# Fitting a minibinder to a strand edge and its hydrophobic flank

An exposed β-strand edge offers backbone groups that need precisely aligned hydrogen-bond partners. The nonpolar surface beside it calls for a matching shape, while charged residues at the rim need water or polar company. The NadR/Ttd14 AAA domain-containing protein of the Bacillus cereus group poses this combined problem to a 66-residue minibinder. All structures and binding effects here are computed, not measured, and may be mistaken.

Target sequence: MAYVISLQGPMASGKTTLAKRLEQYGLSIIYENPYPIVEKRKELYLDMNSKDGFITNQKMFIEEKIKEFQNVKESIVIFDRGPEDIEFYTIFYPKMIGKEWDIATELKDELYKLRECRSDAIFYLDVSKENLYDRKNNDRARN

Starting binder: RRPQLYVTLTRTDDGDVVATVTAVDDDGNVVSSSTHVYTEEELLENLKKKFKKKNTLEFLISILFF

A model of the two together, with the target as the first chain:
Amino acid sequence: MAYVISLQGPMASGKTTLAKRLEQYGLSIIYENPYPIVEKRKELYLDMNSKDGFITNQKMFIEEKIKEFQNVKESIVIFDRGPEDIEFYTIFYPKMIGKEWDIATELKDELYKLRECRSDAIFYLDVSKENLYDRKNNDRARN
Amino acid sequence: RRPQLYVTLTRTDDGDVVATVTAVDDDGNVVSSSTHVYTEEELLENLKKKFKKKNTLEFLISILFF
């Protein structure tokens, strides 16, 4: 069984840059690649403000993550976005937009399978790296 | 199953890195929590070590901040 590490954080957090540096050290990385799903979403004309559109979209992300986990052959693997973040978004996004969709019931089987794909360690990357960079540059300019 | 480790990182005004490591079981209970403080010198030393499962936390923290 592999030891699974997940990197989580927003796009500006440096998550992908960190993943590339880890790969240069010889670590196995599975990069986030949303483009095929985004293009399929466009082809299906999914209404992301509708329950059915959201569920169809999330099924695709969940199924892709499960396939990625099933294809791991290395003893240690690093995911650029883990299954826990996908589950969190799937459950909480409707609440954030004020919808009372029963996502847990509609995606019960998919979420059950996704929970079997679990990380051993989860690193949250903070956007404060951008703030630290700004402070360093400001210090040089003022000093 | 082994608890999941959640790692959050904060940089202090002095440039140290504070890592909070929280172990969470399958029921969502926190079964342990620890705080580790790393100086720049310690992080540089960790980059000299070979990456292994046992040094995952320190190695990833070091690469993130250098």

The binder pairs its first strand with the target's edge and lays its second helix alongside. Each variant carries replacements in the template, meaning the best binder so far, initially the starting design.

## 1. R1→Q, R2→K, Y6→F, T56→I

Q: Binder R1 touches target R118, R2 meets target Y3, R118 and D120, Y6 covers target I122 and Y124, and T56 touches target I5. What happens to binding with these replacements?

A: It probably stays level, and the template stands. Binder I56 additionally reaches target Y3, L27 and I76, but K2 gives up target Y3 and the D120 salt bridge, and F6 leaves target Y124. Gains and losses may cancel.

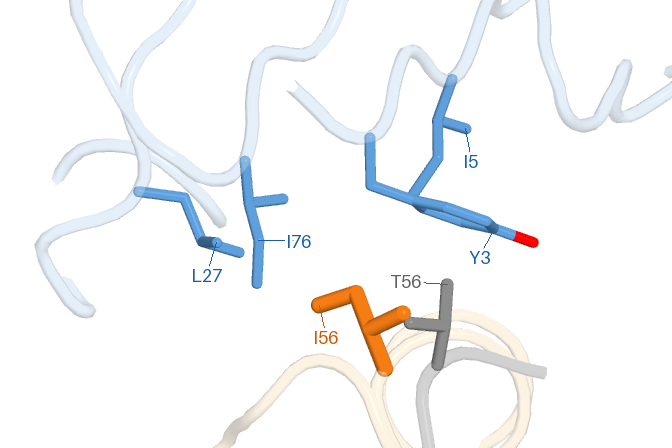
T56→I, with the old side chain gray, the new one orange, and target Y3, I5, L27 and I76 blue. In every panel, a dashed line is a polar contact in that particular model; a bond that most other predictions lack is treated as absent in the text.

## 2. R2→P, Y6→H, L64→I, F66→N

Q: Binder R2 salt-bridges target D120, Y6 covers target I122 and Y124, L64 touches target L18, and F66's backbone bonds to target R21. What would you expect these replacements to do to binding?

A: Probably strengthen it, so this becomes the template. Binder H6 hydrogen-bonds to target Y124, and I64 touches target F123 as well as L18. Binder P2 and N66 keep their backbone bonds, though the salt bridge goes. The new contacts may outweigh that loss, but no replacement can be credited individually.

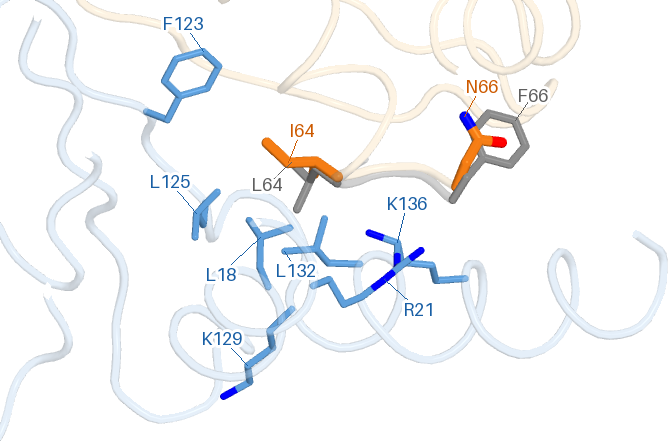
L64→I and F66→N, near target residues including L18, R21 and F123.

## 3. K53→R

Q: Binder K53, in a loop, rests against target Y3. What does K53→R do to affinity?

A: It is predicted to leave affinity about the same and is not kept. Arginine retains target Y3 and hydrogen-bonds to the backbone of target M1 and S75. Those bonds may only repay the cost of displacing water here.

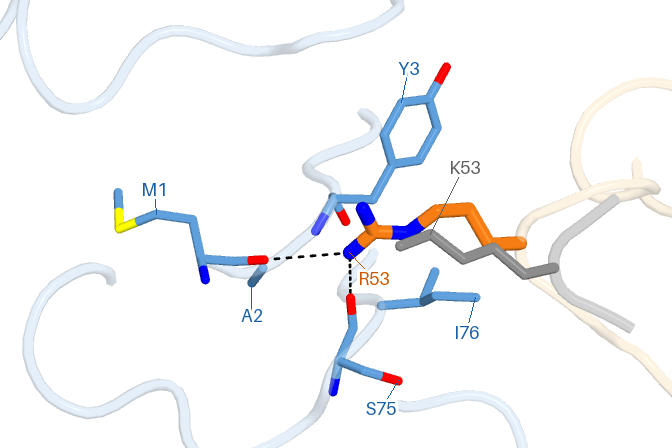
K53→R beside target M1, A2, Y3, S75 and I76.

## 4. E42→D, F51→P, K53→R

Q: Binder E42, in the first helix, has no steady target contact, loop residue F51 touches target L27 and I76, and K53 touches target Y3. Should these replacements be avoided?

A: No, they boost predicted binding and enter the template. Binder D42 stays off the interface, P51 keeps only target L27, and R53 bonds to the backbone of target M1 and S75. Binder L9 and I61 now reach target F123. Since R53 alone is neutral, its companions probably matter, perhaps because proline stiffens the loop.

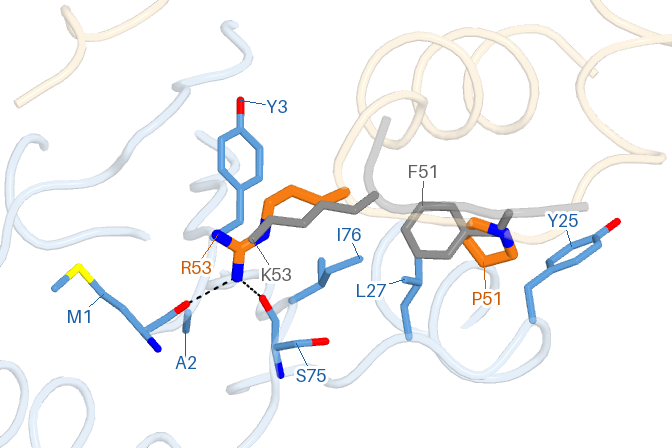
K53→R and F51→P, near target residues including M1, Y3, L27 and S75.

## 5. V7→Y, T10→L, R53→Y

Q: Binder V7 pairs with target I122 and Y124 and touches target F123, T10 has no steady contact, and R53 bonds to target M1 and S75. How does this variant bind compared with the template?

A: More weakly, by prediction, so it is dropped. Binder Y7 preserves the pairing and L10 finds no partner. Binder Y53 touches target Y3 and I76 without arginine's hydrogen bonds, while L60 leaves target I5 and I78. Either loss could contribute.

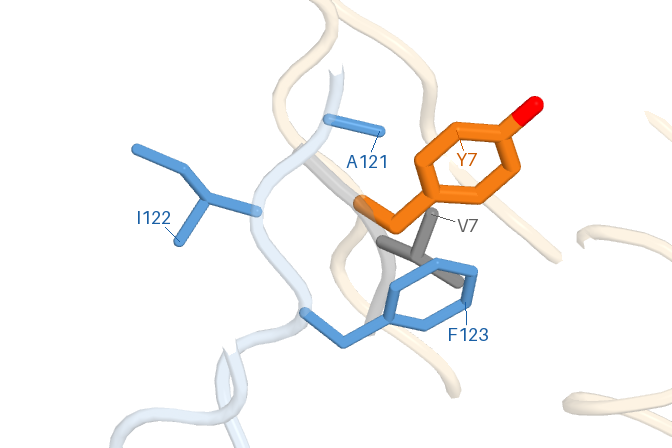
V7→Y beside target A121, I122 and F123.

## 6. P2→Y

Q: Binder P2, in the opening loop, makes a backbone hydrogen bond to target R118. Does P2→Y represent an improvement?

A: No, modelled binding is neither better nor worse, and proline stays. Tyrosine keeps the bond, as arginine and lysine do, suggesting that this position works mainly through its backbone.

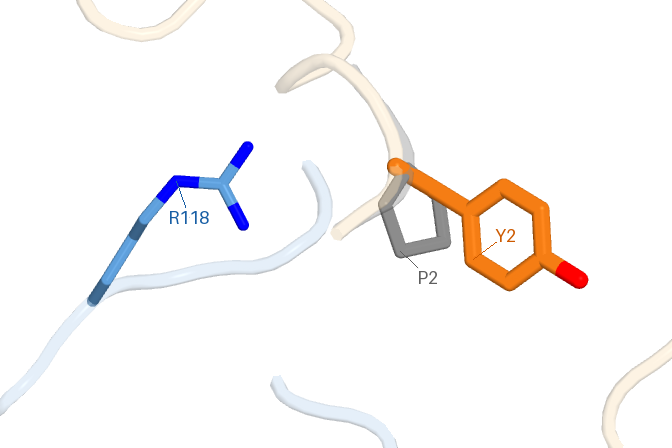
P2→Y beside target R118.

## 7. R11→Y

Q: Binder R11, on the first strand, has no lasting target contact. What happens to binding with R11→Y?

A: It probably deteriorates, so arginine stays. Tyrosine only grazes target L132 and R135, and binder L9 loses target F123. The strand may sit less well, though the contacts at position 11 explain little.

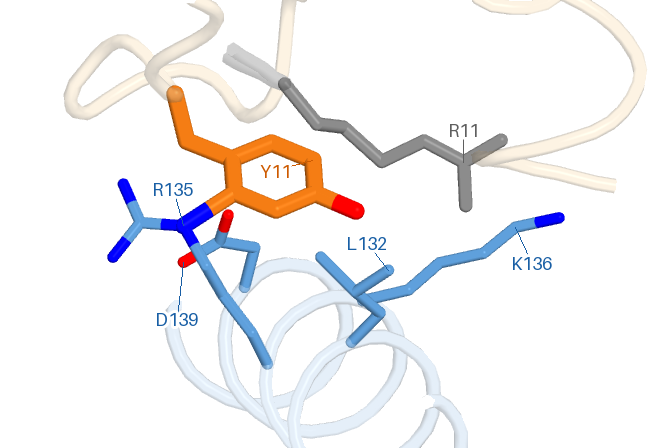
R11→Y with target L132, R135, K136 and D139.

## 8. R11→W, R53→H, I64→V

Q: Binder R11 lacks a steady partner, R53 bonds to target M1 and S75, and I64 touches target L18 and F123. What would you expect these replacements to do to binding?

A: Probably weaken it, and the template stands. Binder W11 reaches target K129, but H53 loses the bond to target M1, and V64 and L9 both leave target F123. The shorter histidine and valine may lack the necessary reach.

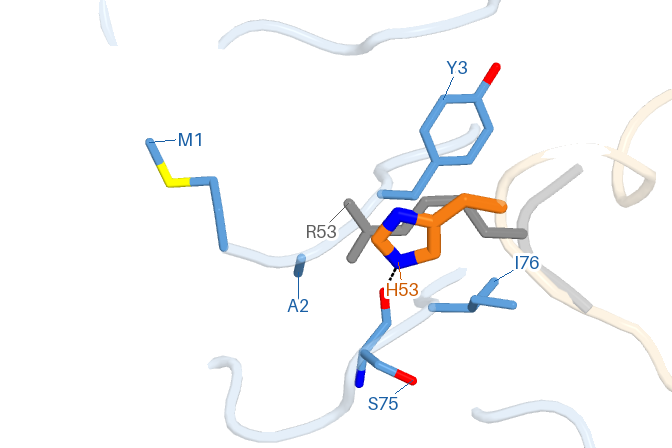
R53→H beside target M1, A2, Y3, S75 and I76.

## 9. R53→M, F59→I, L60→K, I64→L

Q: Binder R53 bonds to target M1 and S75. Along the binder's helix, F59 covers target Y25 and L27, L60 nestles among target I5, L22, I78 and F123, and I64 meets target L18 and F123. What do these replacements do to affinity?

A: They sharply reduce predicted affinity and are discarded. The binder shifts, its M53 and I59 lose steady contact, and K60 merely brushes target Y3 and F123, while binder L64 keeps its partners. Placing lysine's charge in a hydrophobic patch is a plausible cause, though it is not tested alone.

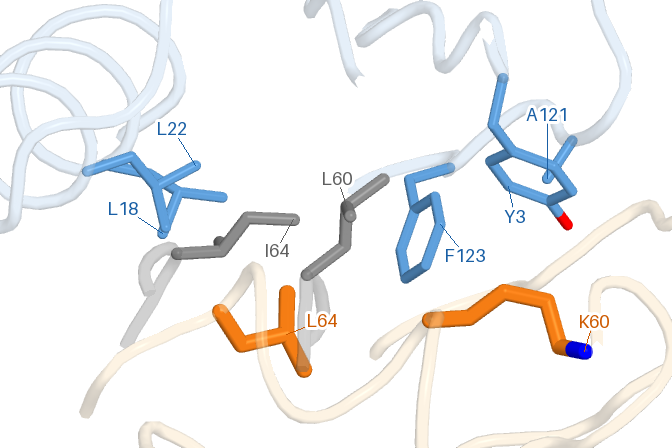
L60→K and I64→L near target Y3, L18, L22, A121 and F123, with the old binder overlaid on the new pose.

## 10. R53→T

Q: Binder R53 leans on target Y3 and bonds to the backbone of target M1 and S75. Should R53→T be avoided?

A: Yes, predicted binding drops, so arginine stays. Threonine keeps only target Y3 and seems too short to make the hydrogen bonds. Lysine matches arginine in the earlier template without those bonds, so length or positive charge may also count, or the bonds may matter more alongside binder P51.

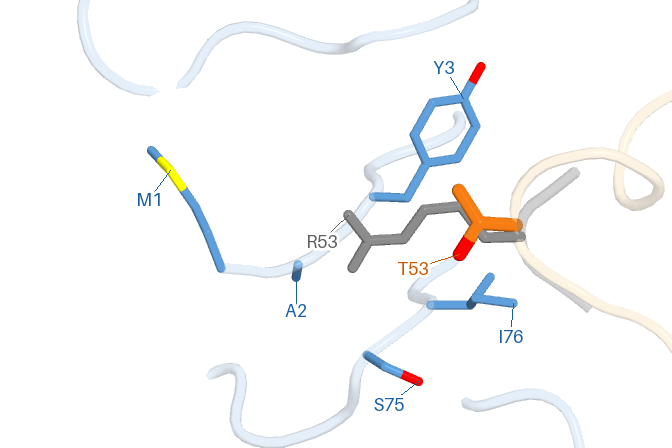
R53→T beside target M1, A2, Y3, S75 and I76.

## 11. R11→K, L57→K, F59→G

Q: Binder R11 has no steady partner, L57 touches target F123, and F59 covers target Y25 and L27. How does this variant bind compared with the template?

A: It is expected to bind more weakly and is set aside. The binder changes position, and none of the new residues holds a target contact. Lost hydrophobic surface is a likely reason, and glycine may also loosen the helix.

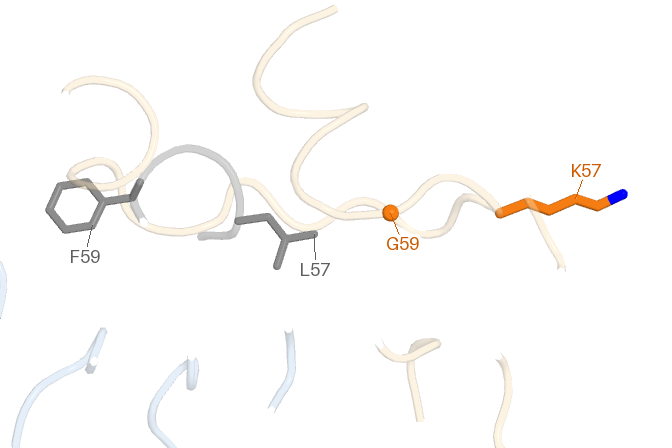
L57→K and F59→G, with the old binder overlaid on the new pose and no target residue near enough to draw.

## 12. R11→F, K52→I, L57→F, I64→L

Q: Binder R11 lacks steady contact, loop residue K52 grazes target I76, L57 touches target F123, and I64 meets target L18 and F123. Is this variant an improvement?

A: No, it is a large predicted regression, and the template stands. Binder F11 reaches target L132, I52 still grazes target I76, and F57 adds target I5 and A121. However, binder L64 loses target F123 and L60 loses target I78. The bulkier F57 might crowd the binder's helix, but the contacts do not explain so large a drop.

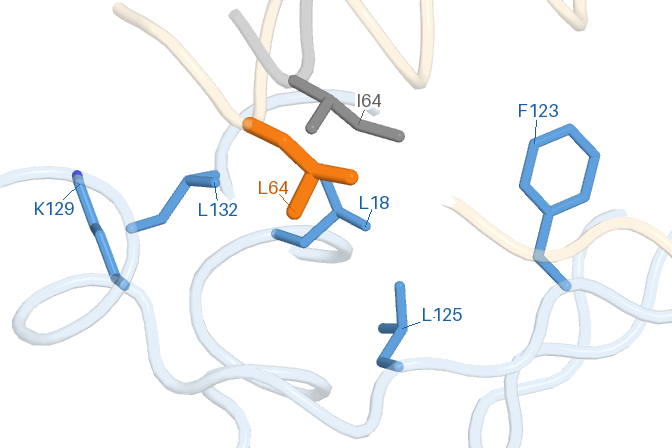
I64→L with target L18, F123, L125, K129 and L132.

## 13. H6→F, L9→D, R11→W, P51→V

Q: Binder H6 hydrogen-bonds to target Y124, L9 touches target F123, R11 has no steady partner, and P51 meets target L27. What happens to binding with these replacements?

A: It probably deteriorates severely, and the variant is dropped. The binder cannot be placed reliably, so its new contacts are unknown. Phenylalanine cannot make histidine's hydrogen bond, and aspartate would bring charge near target F123; either might contribute.

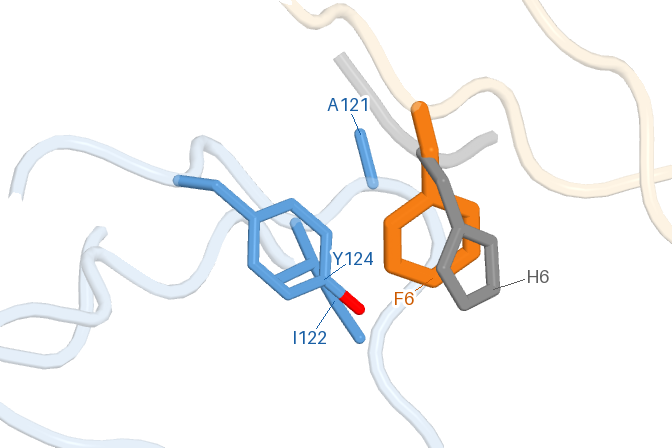
H6→F near target A121, I122 and Y124, with the variant overlaid on the earlier design's pose.

## 14. Q4→N, R53→L, N66→D

Q: Binder Q4, on the strand, hydrogen-bonds to target E84 and S119, R53 to target M1 and S75, and N66 to target R21. What would you expect these replacements to do to binding?

A: Probably weaken it greatly, so the template stays. Binder N4 only rests against target R118, and L53 against target Y3. New salt bridges, from binder D66 to target R21 and binder D26 to target R118, apparently cannot offset the lost hydrogen bonds and strand packing.

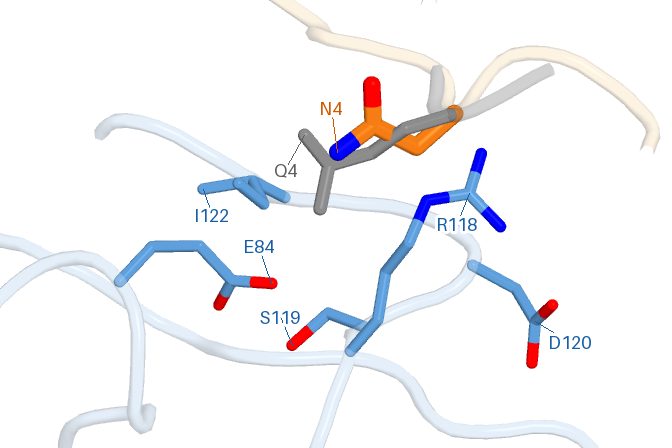
Q4→N with target E84, R118, S119, D120 and I122.

## 15. R1→M, L9→F, L60→F, I63→L

Q: Binder R1 lies against the like-charged target R118, L9 touches target F123, L60 meets target I5, L22, I78 and F123, and I63 meets target L18, R21, L22 and Y25. What do these replacements do to affinity?

A: They leave computed affinity about level and are not adopted. Binder M1 removes the charge pairing, F9 adds target L125, and F60 adds target L27 and I76. Meanwhile binder L63 loses target Y25, F59 loses target L27, and I64 loses target L18. Larger rings may simply redistribute the packing.

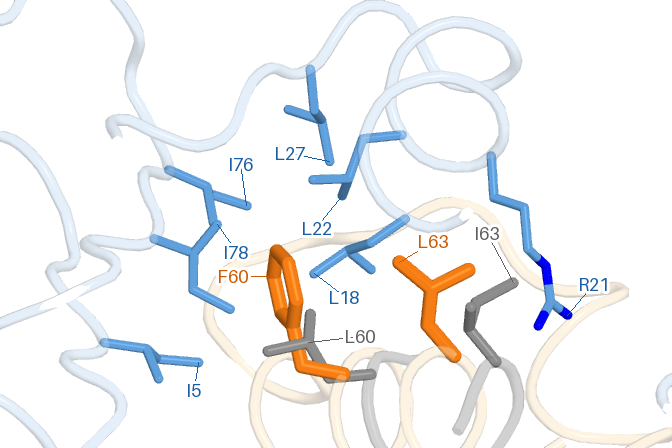
L60→F and I63→L among target I5, L18, R21, L22, L27, I76 and I78.

## 16. T56→I

Q: Binder T56, on the second helix, touches target I5. Should T56→I be avoided?

A: No, it boosts predicted binding and joins the template. Isoleucine contacts target Y3, I5, L27 and I76, and binder R53 also gains target I76. Exchanging a hydroxyl for hydrocarbon likely suits this nonpolar corner. In variant 1, the accompanying replacements or the different template may mask the benefit.

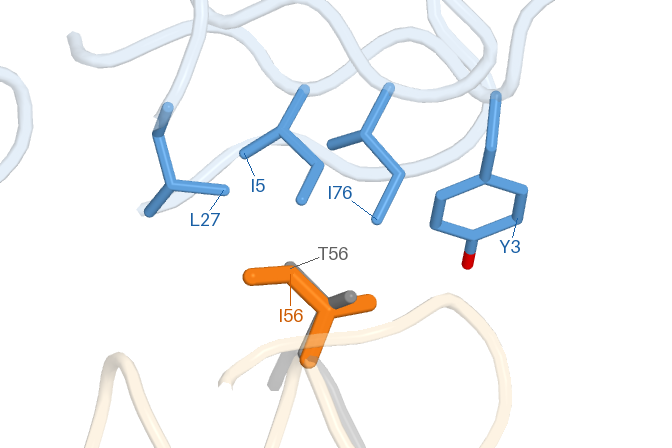
T56→I among target Y3, I5, L27 and I76.

## 17. L57→V

Q: Binder L57 lies against target F123. How does the L57→V variant bind compared with the template?

A: It is predicted to bind about as well, so leucine stays. Valine still reaches target F123, suggesting that a smaller aliphatic side chain suffices.

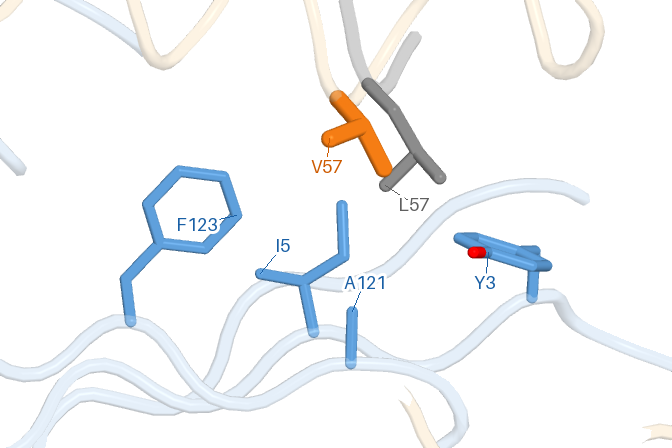
L57→V with target Y3, I5, A121 and F123.

## What this target wants from a binder

The best design is variant 16, predicted to bind far better than the start. It carries R2→P, Y6→H, E42→D, F51→P, K53→R, T56→I, L64→I and F66→N.

Final binder: RPPQLHVTLTRTDDGDVVATVTAVDDDGNVVSSSTHVYTEEDLLENLKKKPKRKNILEFLISIIFN

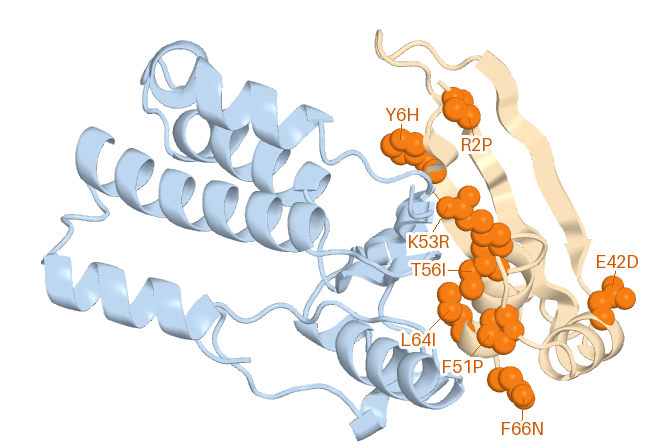
The final complex, with the target pale blue, the binder pale orange, and side chains that differ from the start as orange spheres.

The predictions favor a paired strand, with the backbone of binder L5 and V7 bonded to target D120, I122 and Y124. Polar side chains support it: binder Q4 reaches target E84 and S119, and H6 reaches target Y124. Nonpolar binder L9 covers target F123.

On the binder's helix, they favor a hydrophobic face at positions 56, 57, 59, 60, 61, 63 and 64, spread over target I5, L18, L22, Y25, L27 and F123. Isoleucine at 56 has the clearest individual support, and 57 accepts leucine or valine. In the binder's loops, arginine is favored over threonine at 53, while position 2 is tolerant.

Predicted binding falls with tyrosine at binder position 11, although the original arginine has no steady contact. It also falls in variants that put charge at 9, 57 or 60, remove the ring at 59, or shorten Q4. Those changes come bundled with others, so the case for avoiding each is tentative.